The binder covered a patch of the head-tail adaptor protein made of several strands and the loops beside them, where nonpolar side chains lay among polar and charged ones. It was a helical minibinder of 77 residues. All structures here were predictions, and every change in binding came from a model's assessment of those interfaces, with nothing measured.

Target sequence: MVKQYPYILKLFQEAEATFNQATAEWEGGEAKWVTISYCRDEINGGGSKITKTDGEAYVYSAVVYAPKHCPSINTGAKIQVWNGNVLRLEATVQRFAKEQLHTRIWV

Starting binder sequence: SLFEGLSEDEKELYEMYGMVIEAVEEAMRERGIEPTEENKKRYIYYLYKNIFGDETVKWIMENIKLIEAYRAYLEAQ

Structure prediction before any mutation:
């Protein structure tokens, strides 16, 4: 069976600082790329357009497909697609759609 | 086995959460944090609360052993 989602999708997660009541100090997580799903990317070879969330037309660079269980990702978030240790794609999300059978992410 | 009765939807979900747990283990290993179940739960919550939401993260935390068993089952195939 051919793998439908052979790659790894990572999301850039900015650190949230939290206040430790016991020490009276601010503690923060670090900003990092976090693995969130399997995926597959397809380059936009034909110059197709989408409507962005603000209503403007956009010629997208690629579509990233993921399982329907992929978490929701905000427009403007930064993502990466990895094949093992090879970075295939790093981009900003322009449109996100969670559909019945899969998730699509335009960048 | 226990896992042969899973729906395709359940299989996909367990595979994805298995990948998440593996990523958490790697992050902990890189920081020298011992991979106890309690430490895994804390790190899952820390990394994924704002990505998956509380309900999903709680489910993963409560079912780490089941998800890990499924990952081992797949590796044995």
């Amino acid at each position: 069976m051919v793998k439908q989602y052979p790659y790894i999708l990572k999301l850039f997660q900015e650190a949230e600082a939290t206040f430790n009541q016991a020490t009276a100090e601010w503690e923060g997580g670090e900003a990092k790329w976090v693995t969130i799903s399997y995926c597959r990317d397809e380059i936009n070879g034909g110059g197709s357009k989408i409507t962005k969330t603000d209503g403007e037309a956009y010629v997208y660079s690629a579509v990233v497909y993921a399982p329907k269980h992929c978490p929701s990702i905000n427009t403007g978030a930064k993502i990466q697609v990895w094949n093992g240790n090879v970075l295939r794609l790093e981009a900003t999300v322009q449109r996100f759609a969670k559909e019945q059978l899969h998730t699509r992410i335009w960048v | 086995s226990l896992f042969e009765g899973l729906s395709e939807d359940e299989k996909e979900l367990y595979e994805m959460y298995g990948m998440v747990i593996e990523a958490v283990e790697e992050a902990m290993r890189e920081r020298g944090i011992e991979p106890t179940e309690e430490n895994k739960k804390r790190y899952i919550y820390y990394l994924y609360k704002n990505i998956f939401g509380d309900e999903t993260v709680k489910w993963i935390m409560e079912n780490i052993k089941l998800i890990e068993a499924y990952r081992a089952y797949l590796e044995a195939q």

Trial 1 mutated N to Y at position 50, in the second helix of the starting design, where the asparagine hydrogen-bonded to target E16. Predicted affinity held level. The tyrosine found no steady partner, so the lost bond to this loop was probably worth little. The starting design remained the current lead.

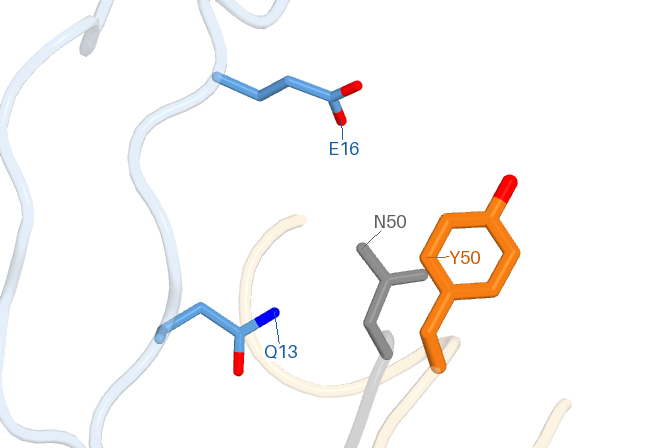
N to Y at position 50 near target Q13 and E16, with the old side chain gray, the new one orange and target residues blue. Only one of the repeated predictions is pictured each time, with dashes for its possible hydrogen bonds; some don't hold up in repeat predictions, and the text doesn't count them.

Trial 2 changed M to L at position 19, in the first helix. The methionine lay against target I8, T35, S37 and Y38. Predicted affinity rose, and this design became the current lead. Leucine touched the same residues, so the contacts alone did not explain the gain. A branched, less flexible side chain may have fitted these strands with less freedom to lose on binding.

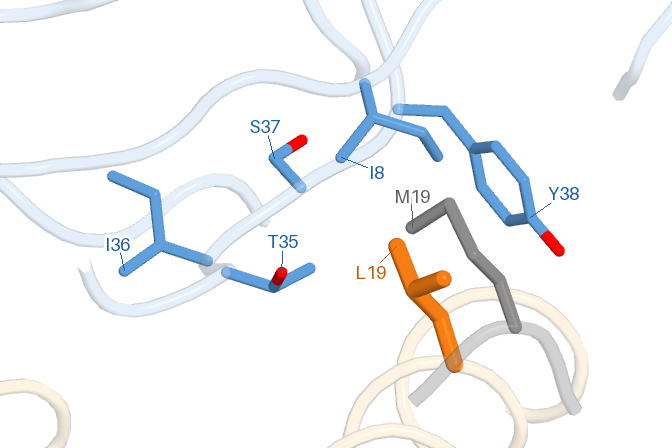
M to L at position 19, with target I8, T35, I36, S37 and Y38.

Trial 3 tried L to H at position 19, replacing the leucine that rested on target I8, T35, S37 and Y38. Predicted affinity fell sharply, and leucine stayed. Histidine kept I8 and Y38 and hydrogen-bonded to the latter, which binder E15 now also touched, but it lost T35 and S37. A flat, polar ring apparently could not fill a site that both methionine and leucine had covered.

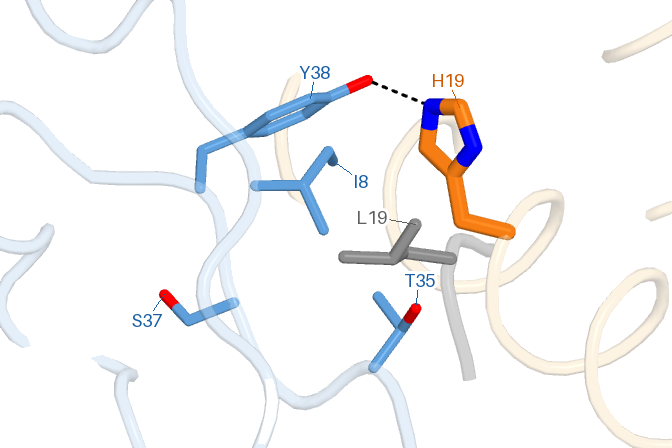
L to H at position 19, with target I8, T35, S37 and Y38.

In trial 4 the mutation was Y to L at position 43, a second-helix tyrosine that leaned on target E27 and hydrogen-bonded to it. Predicted affinity barely moved, and the current lead stood. Leucine made no lasting contact, while binder Y46 settled against target G28. The link to E27 was either dispensable or offset by that new contact.

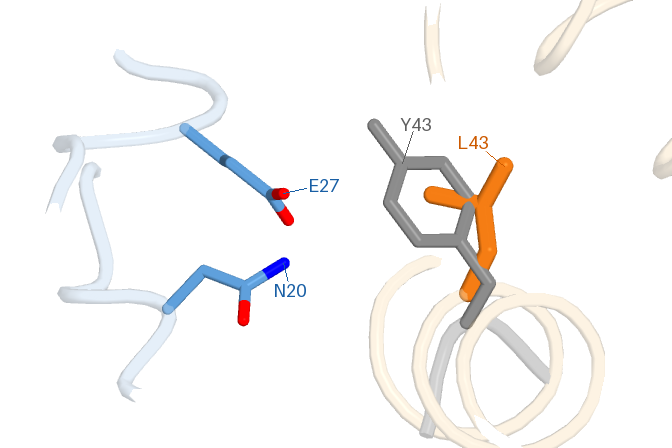
Y to L at position 43, with target N20 and E27.

Trial 5 made R to M at position 71, in the third helix, where arginine had no regular contact with the target. Predicted affinity was unchanged, and the mutation was dropped. Methionine also stayed clear of the target. Elsewhere, binder Y46 gained packing and a hydrogen bond with target K32, to no evident benefit.

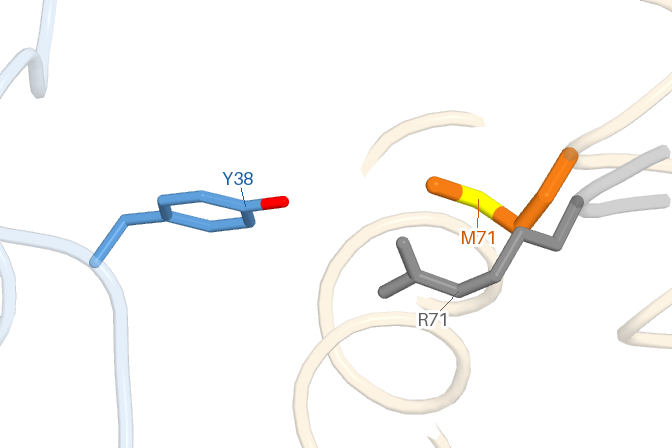
R to M at position 71, with target Y38.

Trial 6 introduced F to W at position 52, a second-helix ring resting on target P71. With predicted affinity about the same, phenylalanine was retained. Tryptophan sat on the same proline, binder Y46 and L47 met target K32, and binder R31 was no longer near that lysine's like charge. Aromatic faces pack well against proline, and the smaller ring probably already covered what was available.

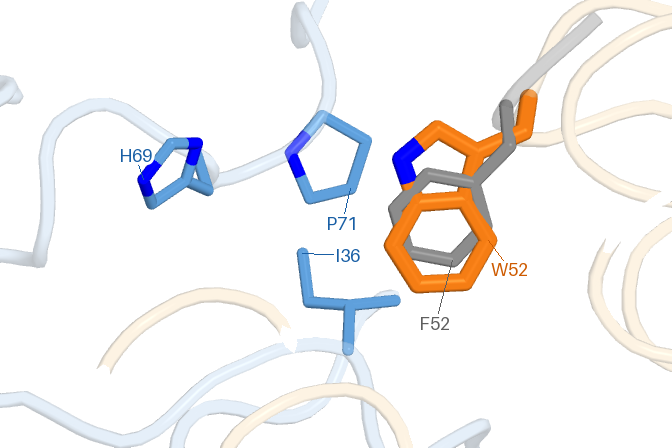
F to W at position 52, with target I36, H69 and P71.

Trial 7 swapped E to I at position 15, in the first helix. The glutamate touched target M1 and hydrogen-bonded to its backbone. No clear change in predicted affinity followed, so the current lead was kept. Isoleucine lay against M1 and Y38, perhaps trading the hydrogen bond for nonpolar contact of similar value.

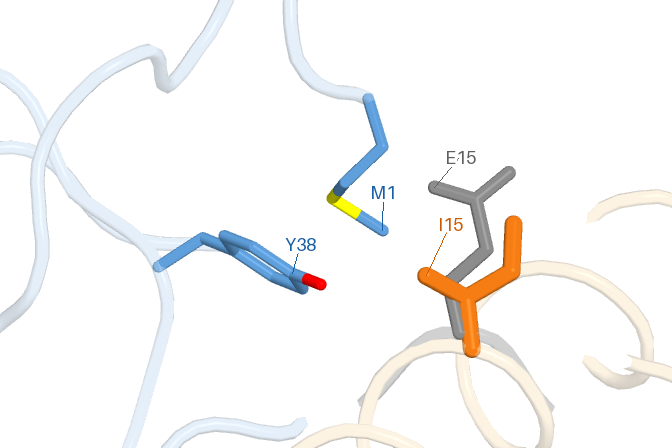
E to I at position 15, with target M1 and Y38.

Trial 8 shortened a first-helix side chain with E to D at position 12. In the current lead, this glutamate touched target M1. Predicted affinity stayed where it was, and the mutation was set aside. Aspartate kept both the charge and the contact, suggesting that the extra reach of glutamate was unnecessary.

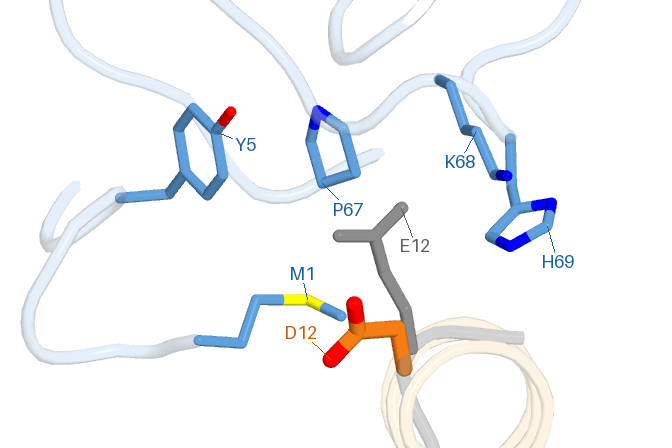
E to D at position 12, with target M1, Y5, P67, K68 and H69.

Trial 9 mutated M to F at position 16, where the first-helix methionine met target S37 on a strand and H69 and C70 in a loop. The result was a rise in predicted affinity, and the current lead now carried F16 along with L19. Phenylalanine kept those partners and added P67. Elsewhere, binder L47 touched target K32, and binder D9 lost its hydrogen bond to target H69. The broad, rigid ring likely filled the space between strand and loop more completely.

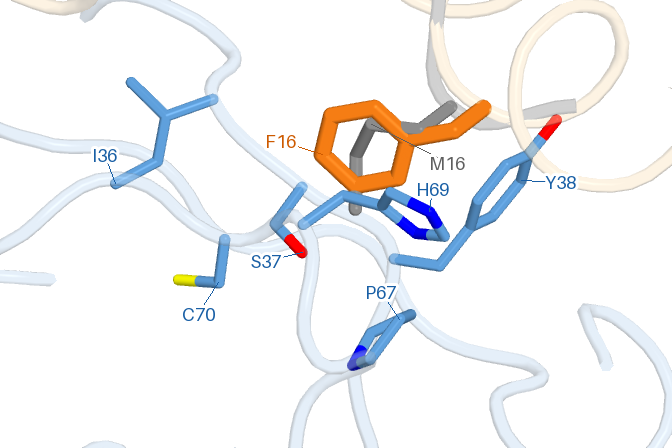
M to F at position 16, with target I36, S37, Y38, P67, H69 and C70.

Trial 10 tested V to I at position 20, a first-helix valine with no consistent target partner. Predicted affinity was essentially flat, and valine stayed. The longer isoleucine did reach target I36, but the added nonpolar contact was apparently too minor to matter.

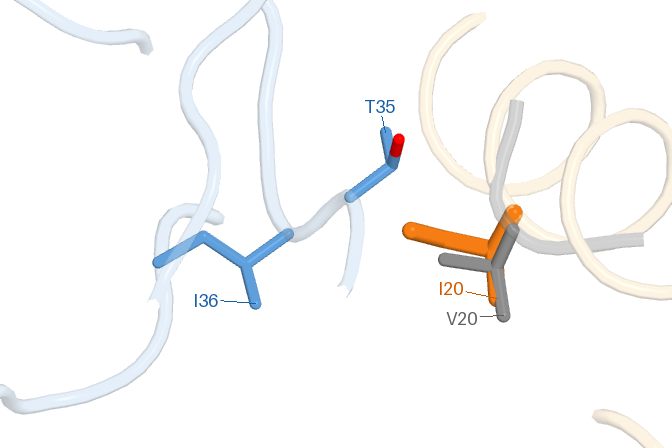
V to I at position 20, with target T35 and I36.

Trial 11 changed R to K at position 31, where the first-helix arginine formed a salt bridge with target E30. Predicted affinity neither rose nor fell appreciably, leaving the current lead in place. Lysine preserved the bridge, although binder L47 slipped off target K32. Either positive side chain seemed able to pair with this glutamate.

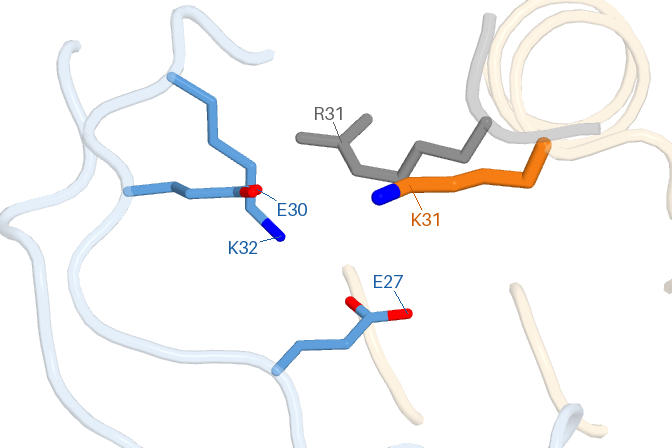
R to K at position 31, with target E27, E30 and K32.

Trial 12 returned to the glutamate touching target M1, with E to Y at position 12. Predicted affinity fell steeply, and the mutation was discarded. Tyrosine lay against target Y38, P67 and H69. Meanwhile binder F16, a helical turn away, left P67, H69 and C70 for T35, I36 and Y38. The new ring probably competed for the loop and displaced F16, a problem that the small aspartate had not posed.

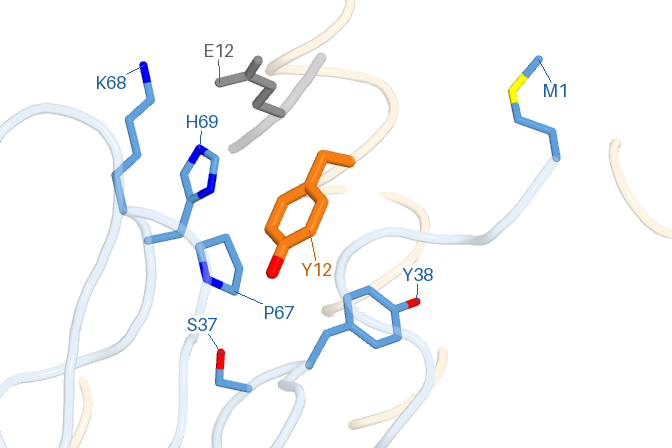
E to Y at position 12, with target M1, S37, Y38, P67, K68 and H69.

Trial 13 made L to I at position 66, a third-helix leucine that did not engage the target. Predicted affinity showed no real shift, and leucine was kept. Isoleucine was likewise out of reach. Binder L47 again lost target K32, which suggested that this contact counted for little.

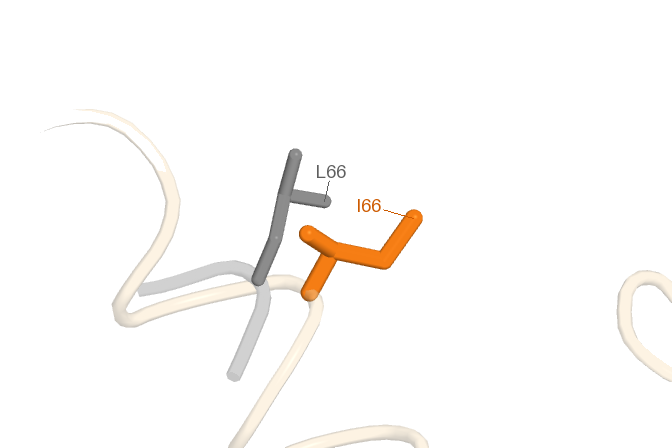
L to I at position 66, with no target residue near enough to draw.

In trial 14, E to L at position 37 replaced a second-helix glutamate that lay away from the target. The current lead stood, as predicted affinity was much the same. Leucine made no contact either, and presumably had no target surface to bury.

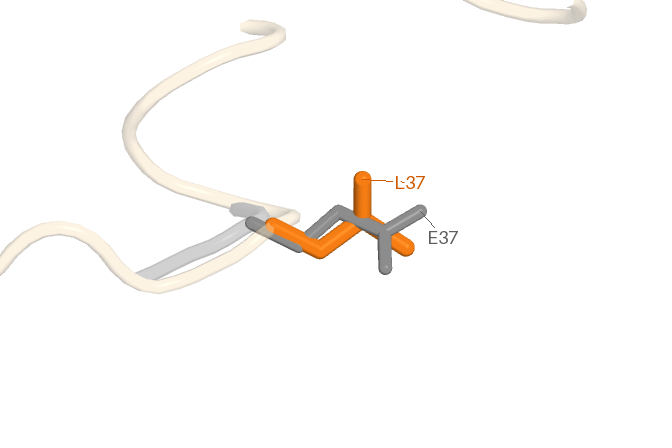
E to L at position 37, with no target residue close enough to show.

Trial 15 reversed the neighbouring charge with E to K at position 38, another binder glutamate without a stable partner. Predicted affinity remained steady, and the mutation was not adopted. Lysine formed no persistent contact, so the charge here appeared to have little bearing on the interface.

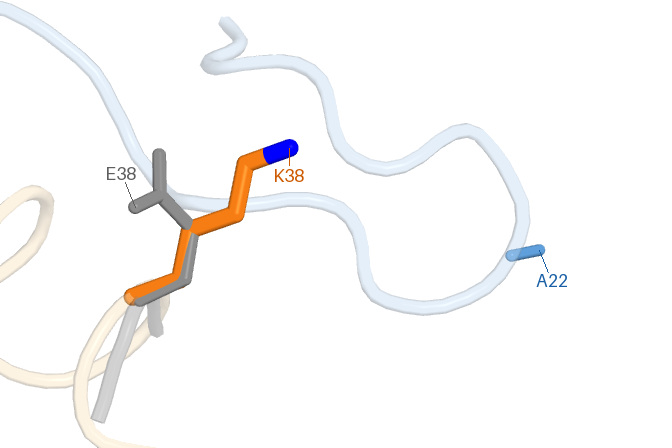
E to K at position 38, with target A22.

Trial 16 tried F to Q at position 16, removing the ring that lay against target S37, P67, H69 and C70. Predicted affinity fell, so phenylalanine stayed. Glutamine touched S37 and hydrogen-bonded to it and to the backbone of Y38, and binder D9 regained its bond to target H69. However, glutamine left the loop that both methionine and phenylalanine had contacted. Polar groups must give up water to pair at an interface, and the new bonds likely could not repay the lost packing.

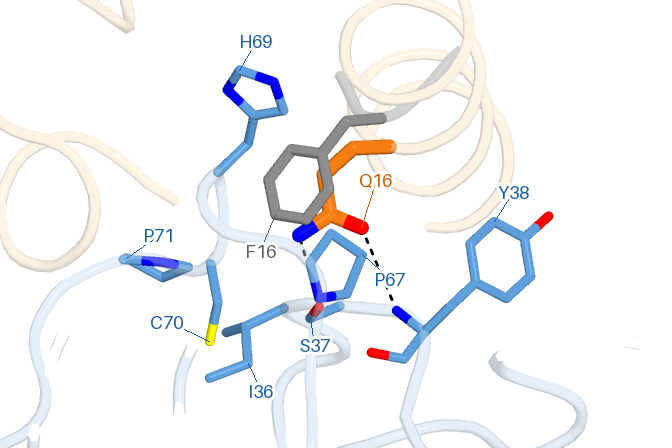
F to Q at position 16, with target I36, S37, Y38, P67, H69, C70 and P71.

Trial 17 mutated Y to S at position 48. This second-helix tyrosine lay across target V34 and T35 and hydrogen-bonded to the T35 backbone. There was a fall in predicted affinity, and the current lead was retained. Serine made no steady contact. Binder L47 lost target K32 and binder I51 lost target L11, although binder F52 picked up target I36. Serine was probably too short to reach the strand, but packing and hydrogen bond vanished together, so their shares could not be separated.

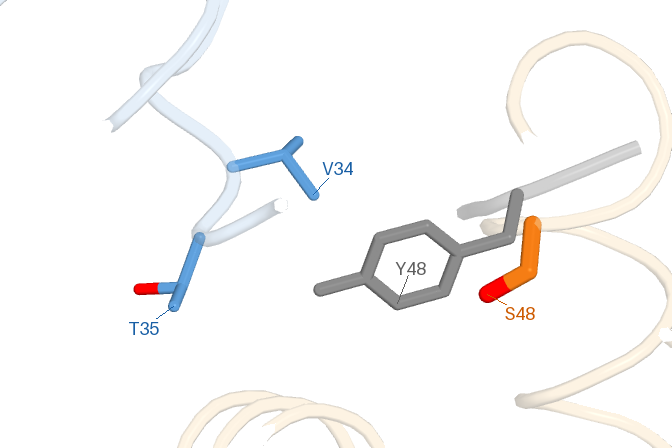
Y to S at position 48, with target V34 and T35.

The best design overall came from trial 9. It combined M to L at position 19 with M to F at position 16, and had a confidently modelled interface and higher predicted affinity than the start.

Final binder sequence: SLFEGLSEDEKELYEFYGLVIEAVEEAMRERGIEPTEENKKRYIYYLYKNIFGDETVKWIMENIKLIEAYRAYLEAQ

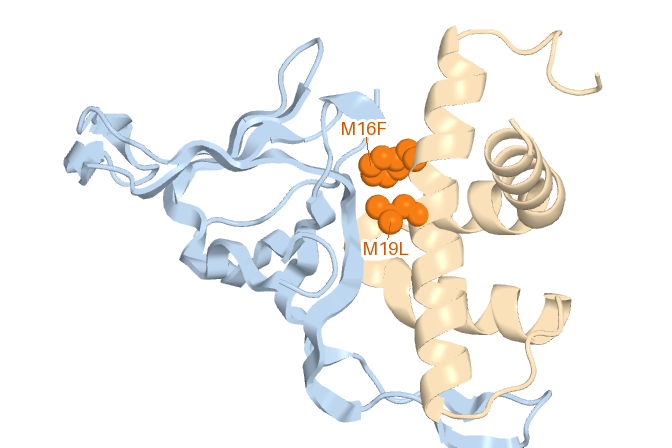
The final complex, with the target pale blue, the binder pale orange and the side chains that differ from the start as orange spheres.

For this target, the predictions favored close, largely nonpolar packing over the strand from V34 to Y38 and the loop from P67 to P71. Three binder positions mattered most clearly. Position 16 did best with an aromatic ring spanning target S37 and the loop, position 19 with leucine against target I8, T35, S37 and Y38, and position 48 with a tyrosine long enough to cover target V34 and bond to the T35 backbone. Around them, position 52 accepted either aromatic tried on target P71, and position 31 either positive residue opposite target E30. Binder I51 touched target L11, Q13, V34, I36 and P71, but was never varied.

The predictions argued against polar replacements at binder positions 16 and 19, even ones that added hydrogen bonds, and against shrinking position 48 to serine. They favored keeping an acidic residue at position 12 and avoiding a bulky ring there, leaving the target's loop free for binder F16.